# Designing a minibinder against RusA

The target is endodeoxyribonuclease RusA from Burkholderiales.

Target sequence: MSAVTFVVPGQPQGKGRAKIVKIGGFSRMATPAKTVAYEGLVAHAAQMALAGRPLLQGPVHVRLAVECQVPGSWSQKKQRAAINGEVMPTTKPDIDNVIKAVFDGCNGVLWKDDVQVVQVTVVKQYSATPCVRFAAVELQPVSADQPQRELLGEPA

Starting binder sequence: SKKEFLREMRKLANEFEDEELRNLFLSLLDEYEKTGSFEEIEDFFAFIFEQMKEIRNPKDKKVLAQVAKEYLKYADSQ

Modelled complex:
Amino acid sequence: MSAVTFVVPGQPQGKGRAKIVKIGGFSRMATPAKTVAYEGLVAHAAQMALAGRPLLQGPVHVRLAVECQVPGSWSQKKQRAAINGEVMPTTKPDIDNVIKAVFDGCNGVLWKDDVQVVQVTVVKQYSATPCVRFAAVELQPVSADQPQRELLGEPA
Amino acid sequence: SKKEFLREMRKLANEFEDEELRNLFLSLLDEYEKTGSFEEIEDFFAFIFEQMKEIRNPKDKKVLAQVAKEYLKYADSQ
Repeated sequence: MSAVTFVVPGQPQGKGRAKIVKIGGFSRMATPAKTVAYEGLVAHAAQMALAGRPLLQGPVHVRLAVECQVPGSWSQKKQRAAINGEVMPTTKPDIDNVIKAVFDGCNGVLWKDDVQVVQVTVVKQYSATPCVRFAAVELQPVSADQPQRELLGEPA
Repeated sequence: SKKEFLREMRKLANEFEDEELRNLFLSLLDEYEKTGSFEEIEDFFAFIFEQMKEIRNPKDKKVLAQVAKEYLKYADSQ
């Protein structure tokens, strides 16, 4: 069982609220363009990482690193502190909204539905290169056909 | 900048193999250049990006991902 890993480039985005748009004199709710673009980047990265393998079907453990841009307006001392983890991001985007955008991007392309995700580990931190780092591992029960493989660690 | 954004986007638009998609995108960029209103074209970009899961042509999928990347970078500055 191997992990599916990928990186979504750019400043992490949280899922935006639907907004009212006008088309032909009618108002309707639509997802903001930034949200759709970001979910599309997630989908693309996930598809490339999966490389034509079947979608993950079992229970999934997801790890995320939400790596935020260090503000360029900060002093050099504060920027170094941010890179070193001494200053942590307490501003937008909200970590839960990033999870939502990433999971929505993966739906239908990495897994059928994010209800399959049973464990999530997430950190939000500053980075010199803003991105979201993603890893997913399908959790599989030990089958009766493989109990002896787990015992193969015994010396011969 | 707007100038750099338009230049990079036109380069990417010309990489689309699908003629309808290419012409649609170039037309959108032309309109943005003339009017200068980013808000007027946002919904059109949203429509284009909704196609990312649906596009089967591997080249055009890659081009559209690069378009999305440039759009997000620019949109954050607006």

None of these binders has been made or tested; all structures and binding effects are predictions.

## The central helical contacts

Problem. What does M52Y, in the binder's helix 3, do to the starting design?

Solution. It is expected to enhance affinity and becomes the baseline. Methionine rests against target G40, whereas tyrosine lies against target A43 and H44 and hydrogen-bonds to H44. Binder K53 leaves target A43 but gains a hydrogen bond to the target's G105 backbone. These polar contacts may explain the gain.

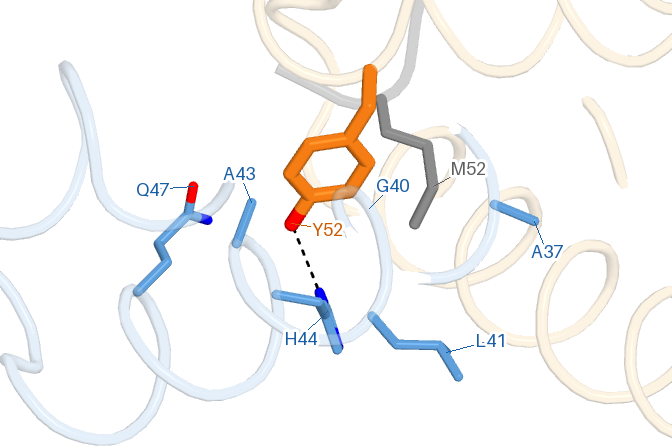
M52Y near target G40, A43 and H44, with the old side chain gray, the new one orange and target residues blue. Dashes in these pictures mark polar contacts in a single prediction; the text counts only contacts that most of the models share.

Problem. How does a variant with E42V in helix 3 and L72P in helix 4 fare?

Solution. Predicted affinity falls sharply, and no reliable bound arrangement emerges. In the baseline, E42 only grazes target A33, while L72 nestles among target Q13, K34, A37, Y38 and L41. Proline could disrupt helix 4, but neither mutation is isolated here.

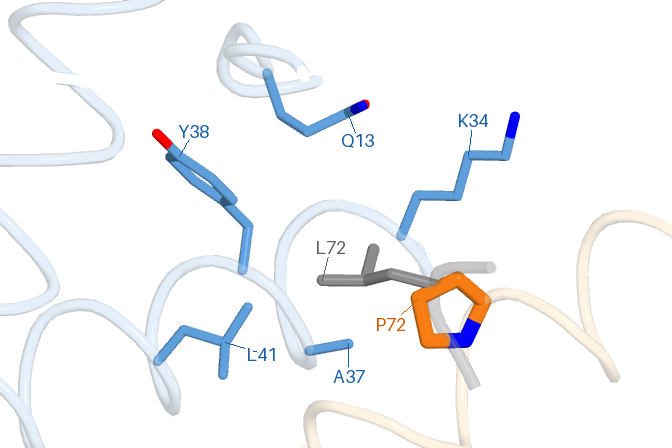
L72P beside target Q13, K34, A37, Y38 and L41.

Problem. What about L72V alone?

Solution. Affinity is expected to stay about the same, so leucine remains. The shorter valine loses target L41 but keeps leucine's other partners, and binder D76 gains a hydrogen bond to target Q13. This site apparently tolerates a smaller hydrophobic side chain.

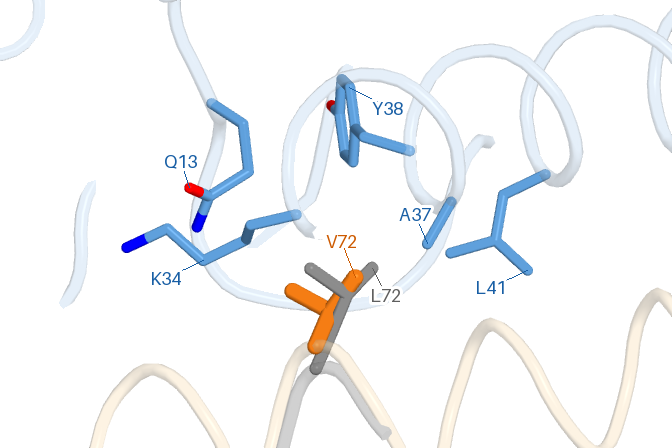
L72V among target Q13, K34, A37, Y38 and L41.

Problem. How does K69L in helix 4 compare with the baseline?

Solution. This mutation is expected to enhance affinity and is carried forward. Lysine merely brushes target L41, while leucine settles against both P9 and L41. These nonpolar target residues probably suit a hydrophobic partner better than a charged one.

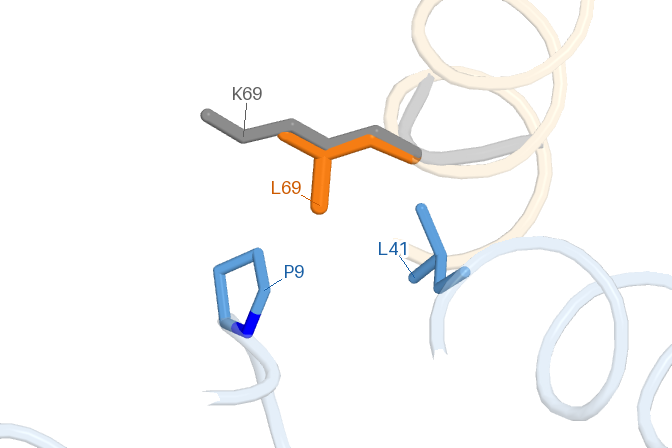
K69L next to target P9 and L41.

Problem. What follows from pairing E50R in helix 3 with L72V?

Solution. Little change in affinity is predicted, and neither mutation is kept. Arginine contacts target V36 just as glutamate does, presumably through its hydrocarbon stretch. Valine again gives up target L41 while binder D76 bonds to target Q13.

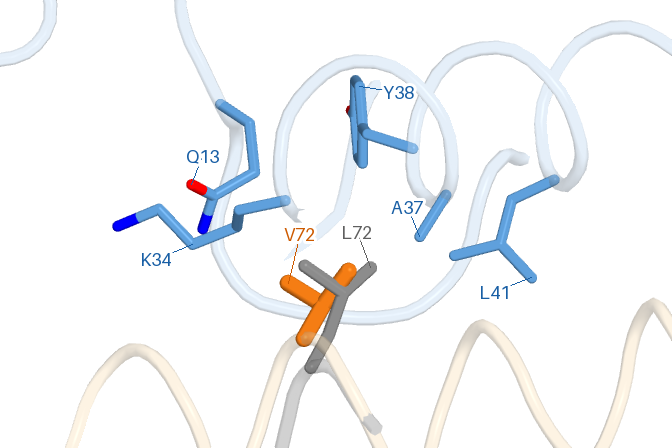
L72V with target Q13, K34, A37, Y38 and L41.

## The flanks and the supporting helices

Problem. What if E50R comes with F25A in helix 2?

Solution. The pair is expected to enhance affinity, and both join the baseline. Position 25 has no lasting target contact as either residue, and position 50 still meets target V36. Binder D76 gains its bond to target Q13, while binder Y71 loses target K34. These shifts do not clearly explain the gain, and neither mutation is tried alone.

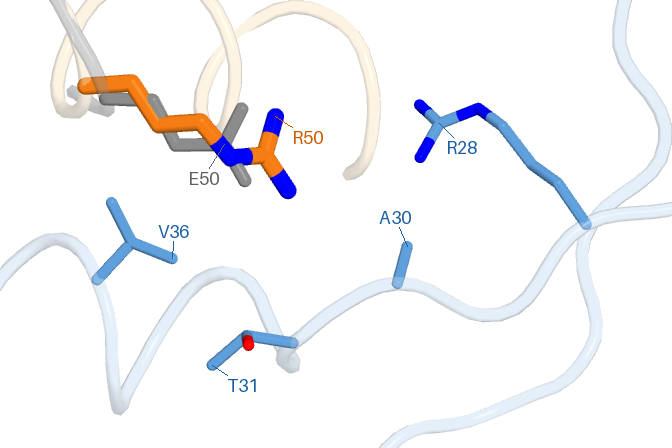
E50R near target R28, A30, T31 and V36.

Problem. What is the effect of shortening a helix 3 side chain with E42D?

Solution. It is expected to reduce affinity, so E42 stays. Glutamate only skims target K19 and A33, whereas aspartate forms a salt bridge with K19. The contacts leave the loss unexplained, although aspartate generally favors helices less than glutamate does.

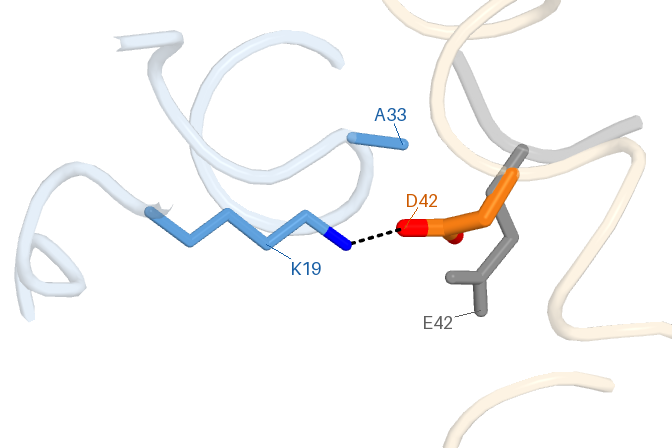
E42D beside target K19 and A33.

Problem. How does K61H in helix 4 fare?

Solution. A large drop in affinity is predicted. Lysine both lies along target Q47 and hydrogen-bonds to it; histidine keeps only the bond. Binder K53 also loses target G105, and binder L72 and D76 lose target Q13. Lysine's reach or charge may help seat the binder.

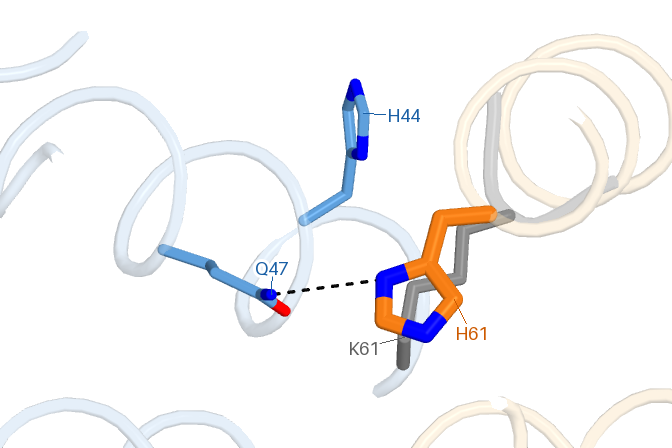
K61H near target H44 and Q47.

Problem. What do S27D and L28A, both in helix 2, do together?

Solution. Expected affinity is essentially unchanged, and the baseline stands. Neither position holds a contact with the target before or after, which may explain the tolerance. Binder Y71 regains target K34 without evident benefit.

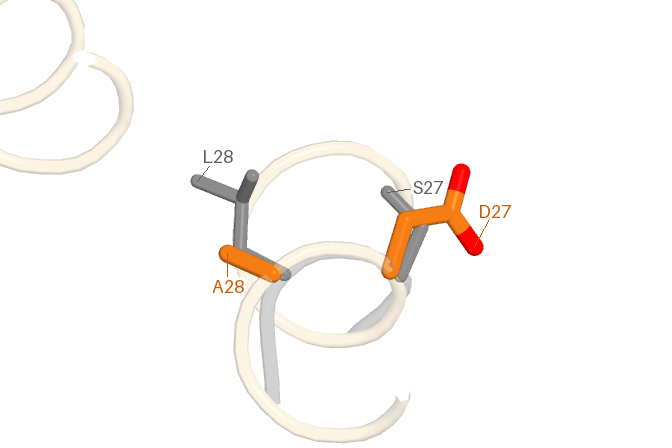
S27D and L28A, with no target residue close enough to draw.

## The binding faces of helices 3 and 4

Problem. What happens with K53P in helix 3?

Solution. The variant is expected to reduce affinity and is dropped. Lysine hydrogen-bonds to the target backbone at D104, G105 and N107 and leans on target V109. Proline keeps none of these contacts, having no donor to offer backbone carbonyls, and may also strain the helix.

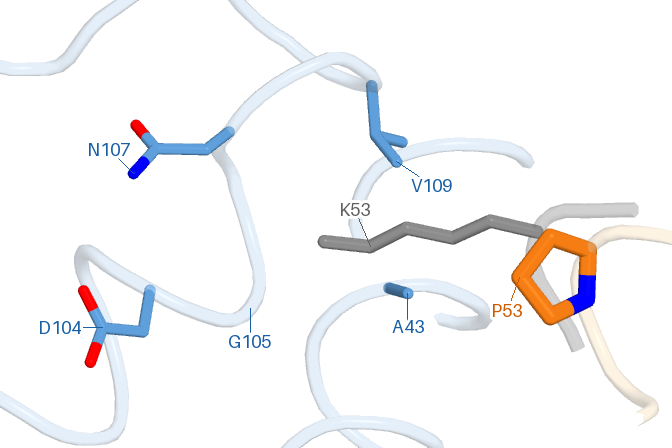
K53P opposite target D104, G105, N107 and V109.

Problem. How does the bulkier A46V in helix 3 compare?

Solution. Lower affinity is predicted, so alanine stays. Both residues touch target A33, and the contacts show no cause for the loss. Branched valine may crowd the site or suit the helix less well.

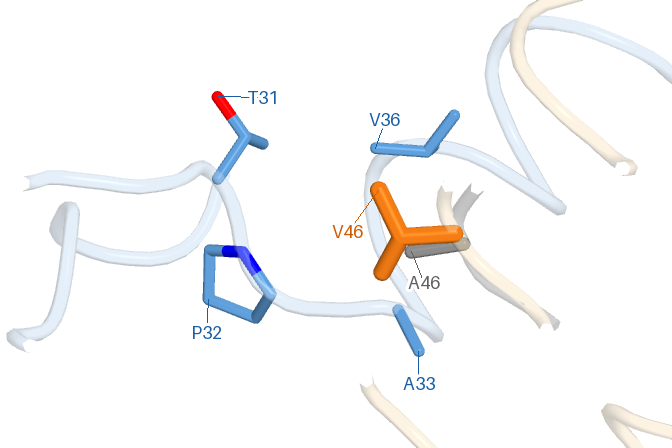
A46V near target T31, P32, A33 and V36.

Problem. What does F49L in helix 3 do?

Solution. It is expected to reduce affinity. Phenylalanine spans target V36 and A37, while leucine reaches only A37. Hydrogen bonds from binder K61 to target Q47 and from binder D76 to target Q13 also disappear. The broad ring probably covers this nonpolar patch better.

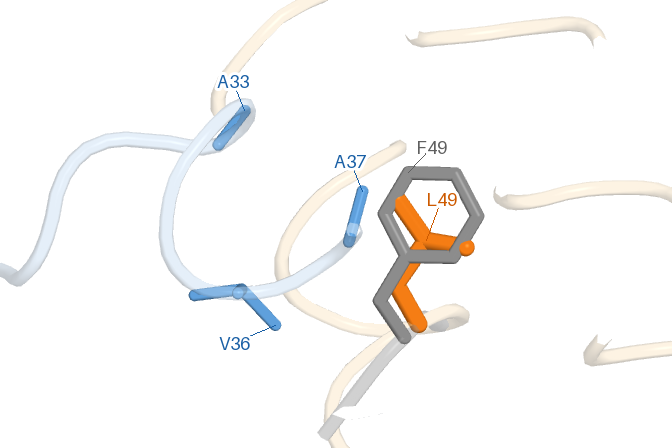
F49L beside target A33, V36 and A37.

Problem. What is the result of A68D in helix 4?

Solution. This mutation is expected to reduce affinity greatly. Alanine fits against target A37 and L41; aspartate keeps only L41, and binder D76 loses its bond to target Q13. Burying a carboxylate against nonpolar residues is probably costly, and a new contact between binder F44 and target I23 does not compensate.

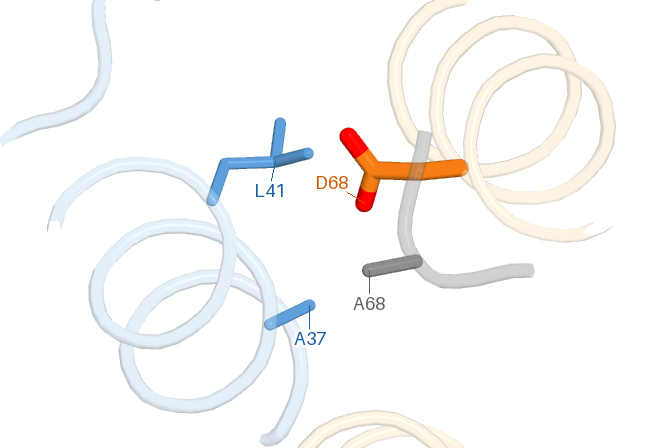
A68D against target A37 and L41.

## Around the rim of the interface

Problem. How does E42D fare alongside K3E in helix 1?

Solution. Predicted affinity falls, and neither mutation is adopted. Position 3 stays clear of the target as either residue, and D42 again forms a salt bridge with target K19. The outcome resembles E42D alone, suggesting that K3E adds little.

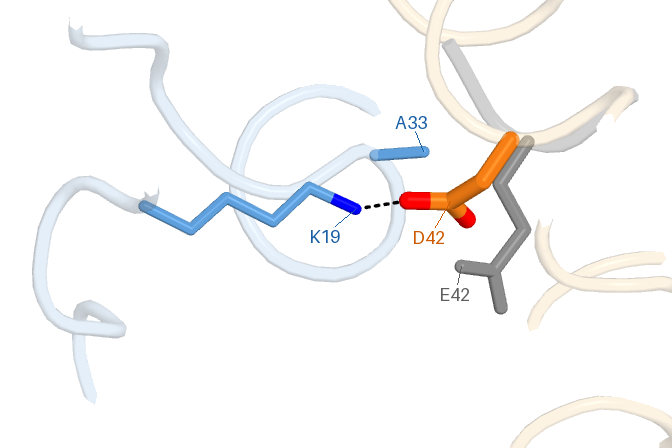
E42D with target K19 and A33.

Problem. What does the reversion Y52M do to the current baseline?

Solution. Affinity is expected to hold roughly steady, and tyrosine is retained. Methionine loses target A43 and the hydrogen bond to H44, but touches target G40 and H44. Binder K53 picks up target A43, and binder A46 picks up target V36, perhaps compensating. Tyrosine's earlier advantage thus seems to depend on the surrounding sequence.

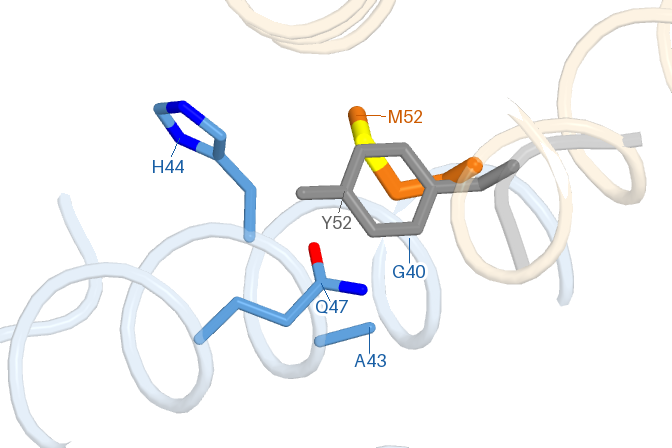
Y52M near target G40, A43 and H44.

Problem. How does K61M in helix 4 compare?

Solution. It is expected to reduce affinity severely. Methionine cannot make lysine's hydrogen bond to target Q47 and only brushes Q47 and H44. Binder Y52 shifts from target H44 toward E39 and G40, and binder K53 loses its bond to target G105. Together with K61H, this suggests that length and hydrogen bonding are both needed, perhaps with the positive charge.

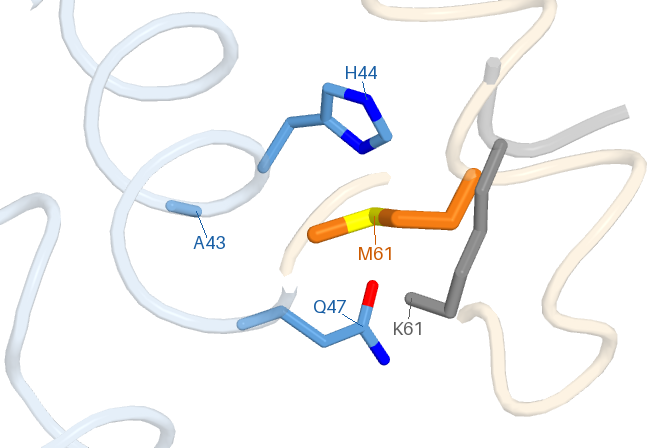
K61M beside target A43, H44 and Q47.

Problem. What happens when F49L is combined with L69A in helix 4?

Solution. A steep loss of affinity is predicted. L49 again misses target V36, while A69 keeps target L41 but no longer reaches P9. The loss exceeds that of F49L alone, suggesting that hydrophobic bulk at position 69 matters too.

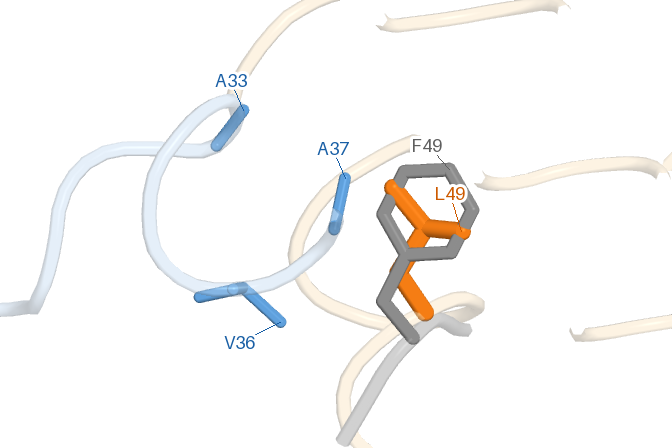
F49L near target A33, V36 and A37.

Problem. What do E42I in helix 3 and Y71L in helix 4 do together?

Solution. The pair is expected to reduce affinity drastically, and the binder has no dependable modelled position. In the baseline, E42 lightly contacts target K19 and A33, and Y71 rests on A33. Losing either the charge or the ring could be responsible.

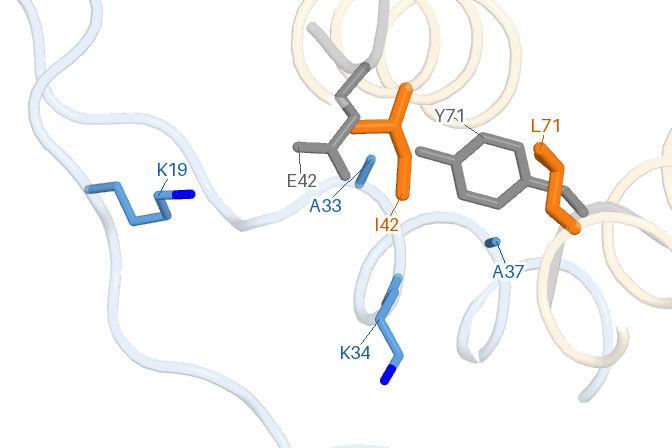
E42I and Y71L laid onto the baseline's pose, near target K19, A33, K34 and A37.

## What RusA wants from a binder

The best design carries F25A, E50R, M52Y and K69L. It has a confidently modelled interface and is expected to bind far better than the starting design.

Final binder sequence: SKKEFLREMRKLANEFEDEELRNLALSLLDEYEKTGSFEEIEDFFAFIFRQYKEIRNPKDKKVLAQVALEYLKYADSQ

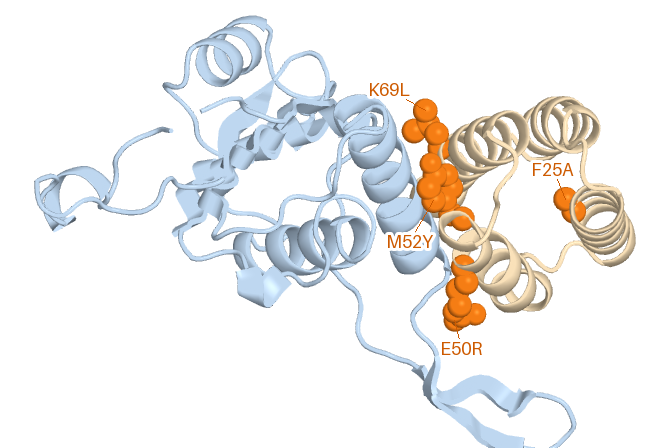
The final complex, with the target pale blue, the binder pale orange and side chains that differ from the start as orange spheres.

The predictions favor a hydrophobic face on binder helices 3 and 4, covering target A33, V36, A37, L41 and P9. That face does best with small alanines at 46 and 68, phenylalanine at 49, leucine at 69, and leucine or valine at 72. Tyrosine at 52 sits by target H44, though methionine does about as well in the final sequence.

Around this face, the predictions favor K53 for the target backbone at D104, G105 and N107, and K61 for target Q47. Binder D76 pairs with target Q13 and K34, but is never varied. A25 and R50 are supported only as a pair, and E42 and Y71 are best left in place.

The predictions argue against proline in the binding helices, aspartate at 42 or 68, valine at 46, smaller side chains at 49 or 69, and histidine or methionine at 61.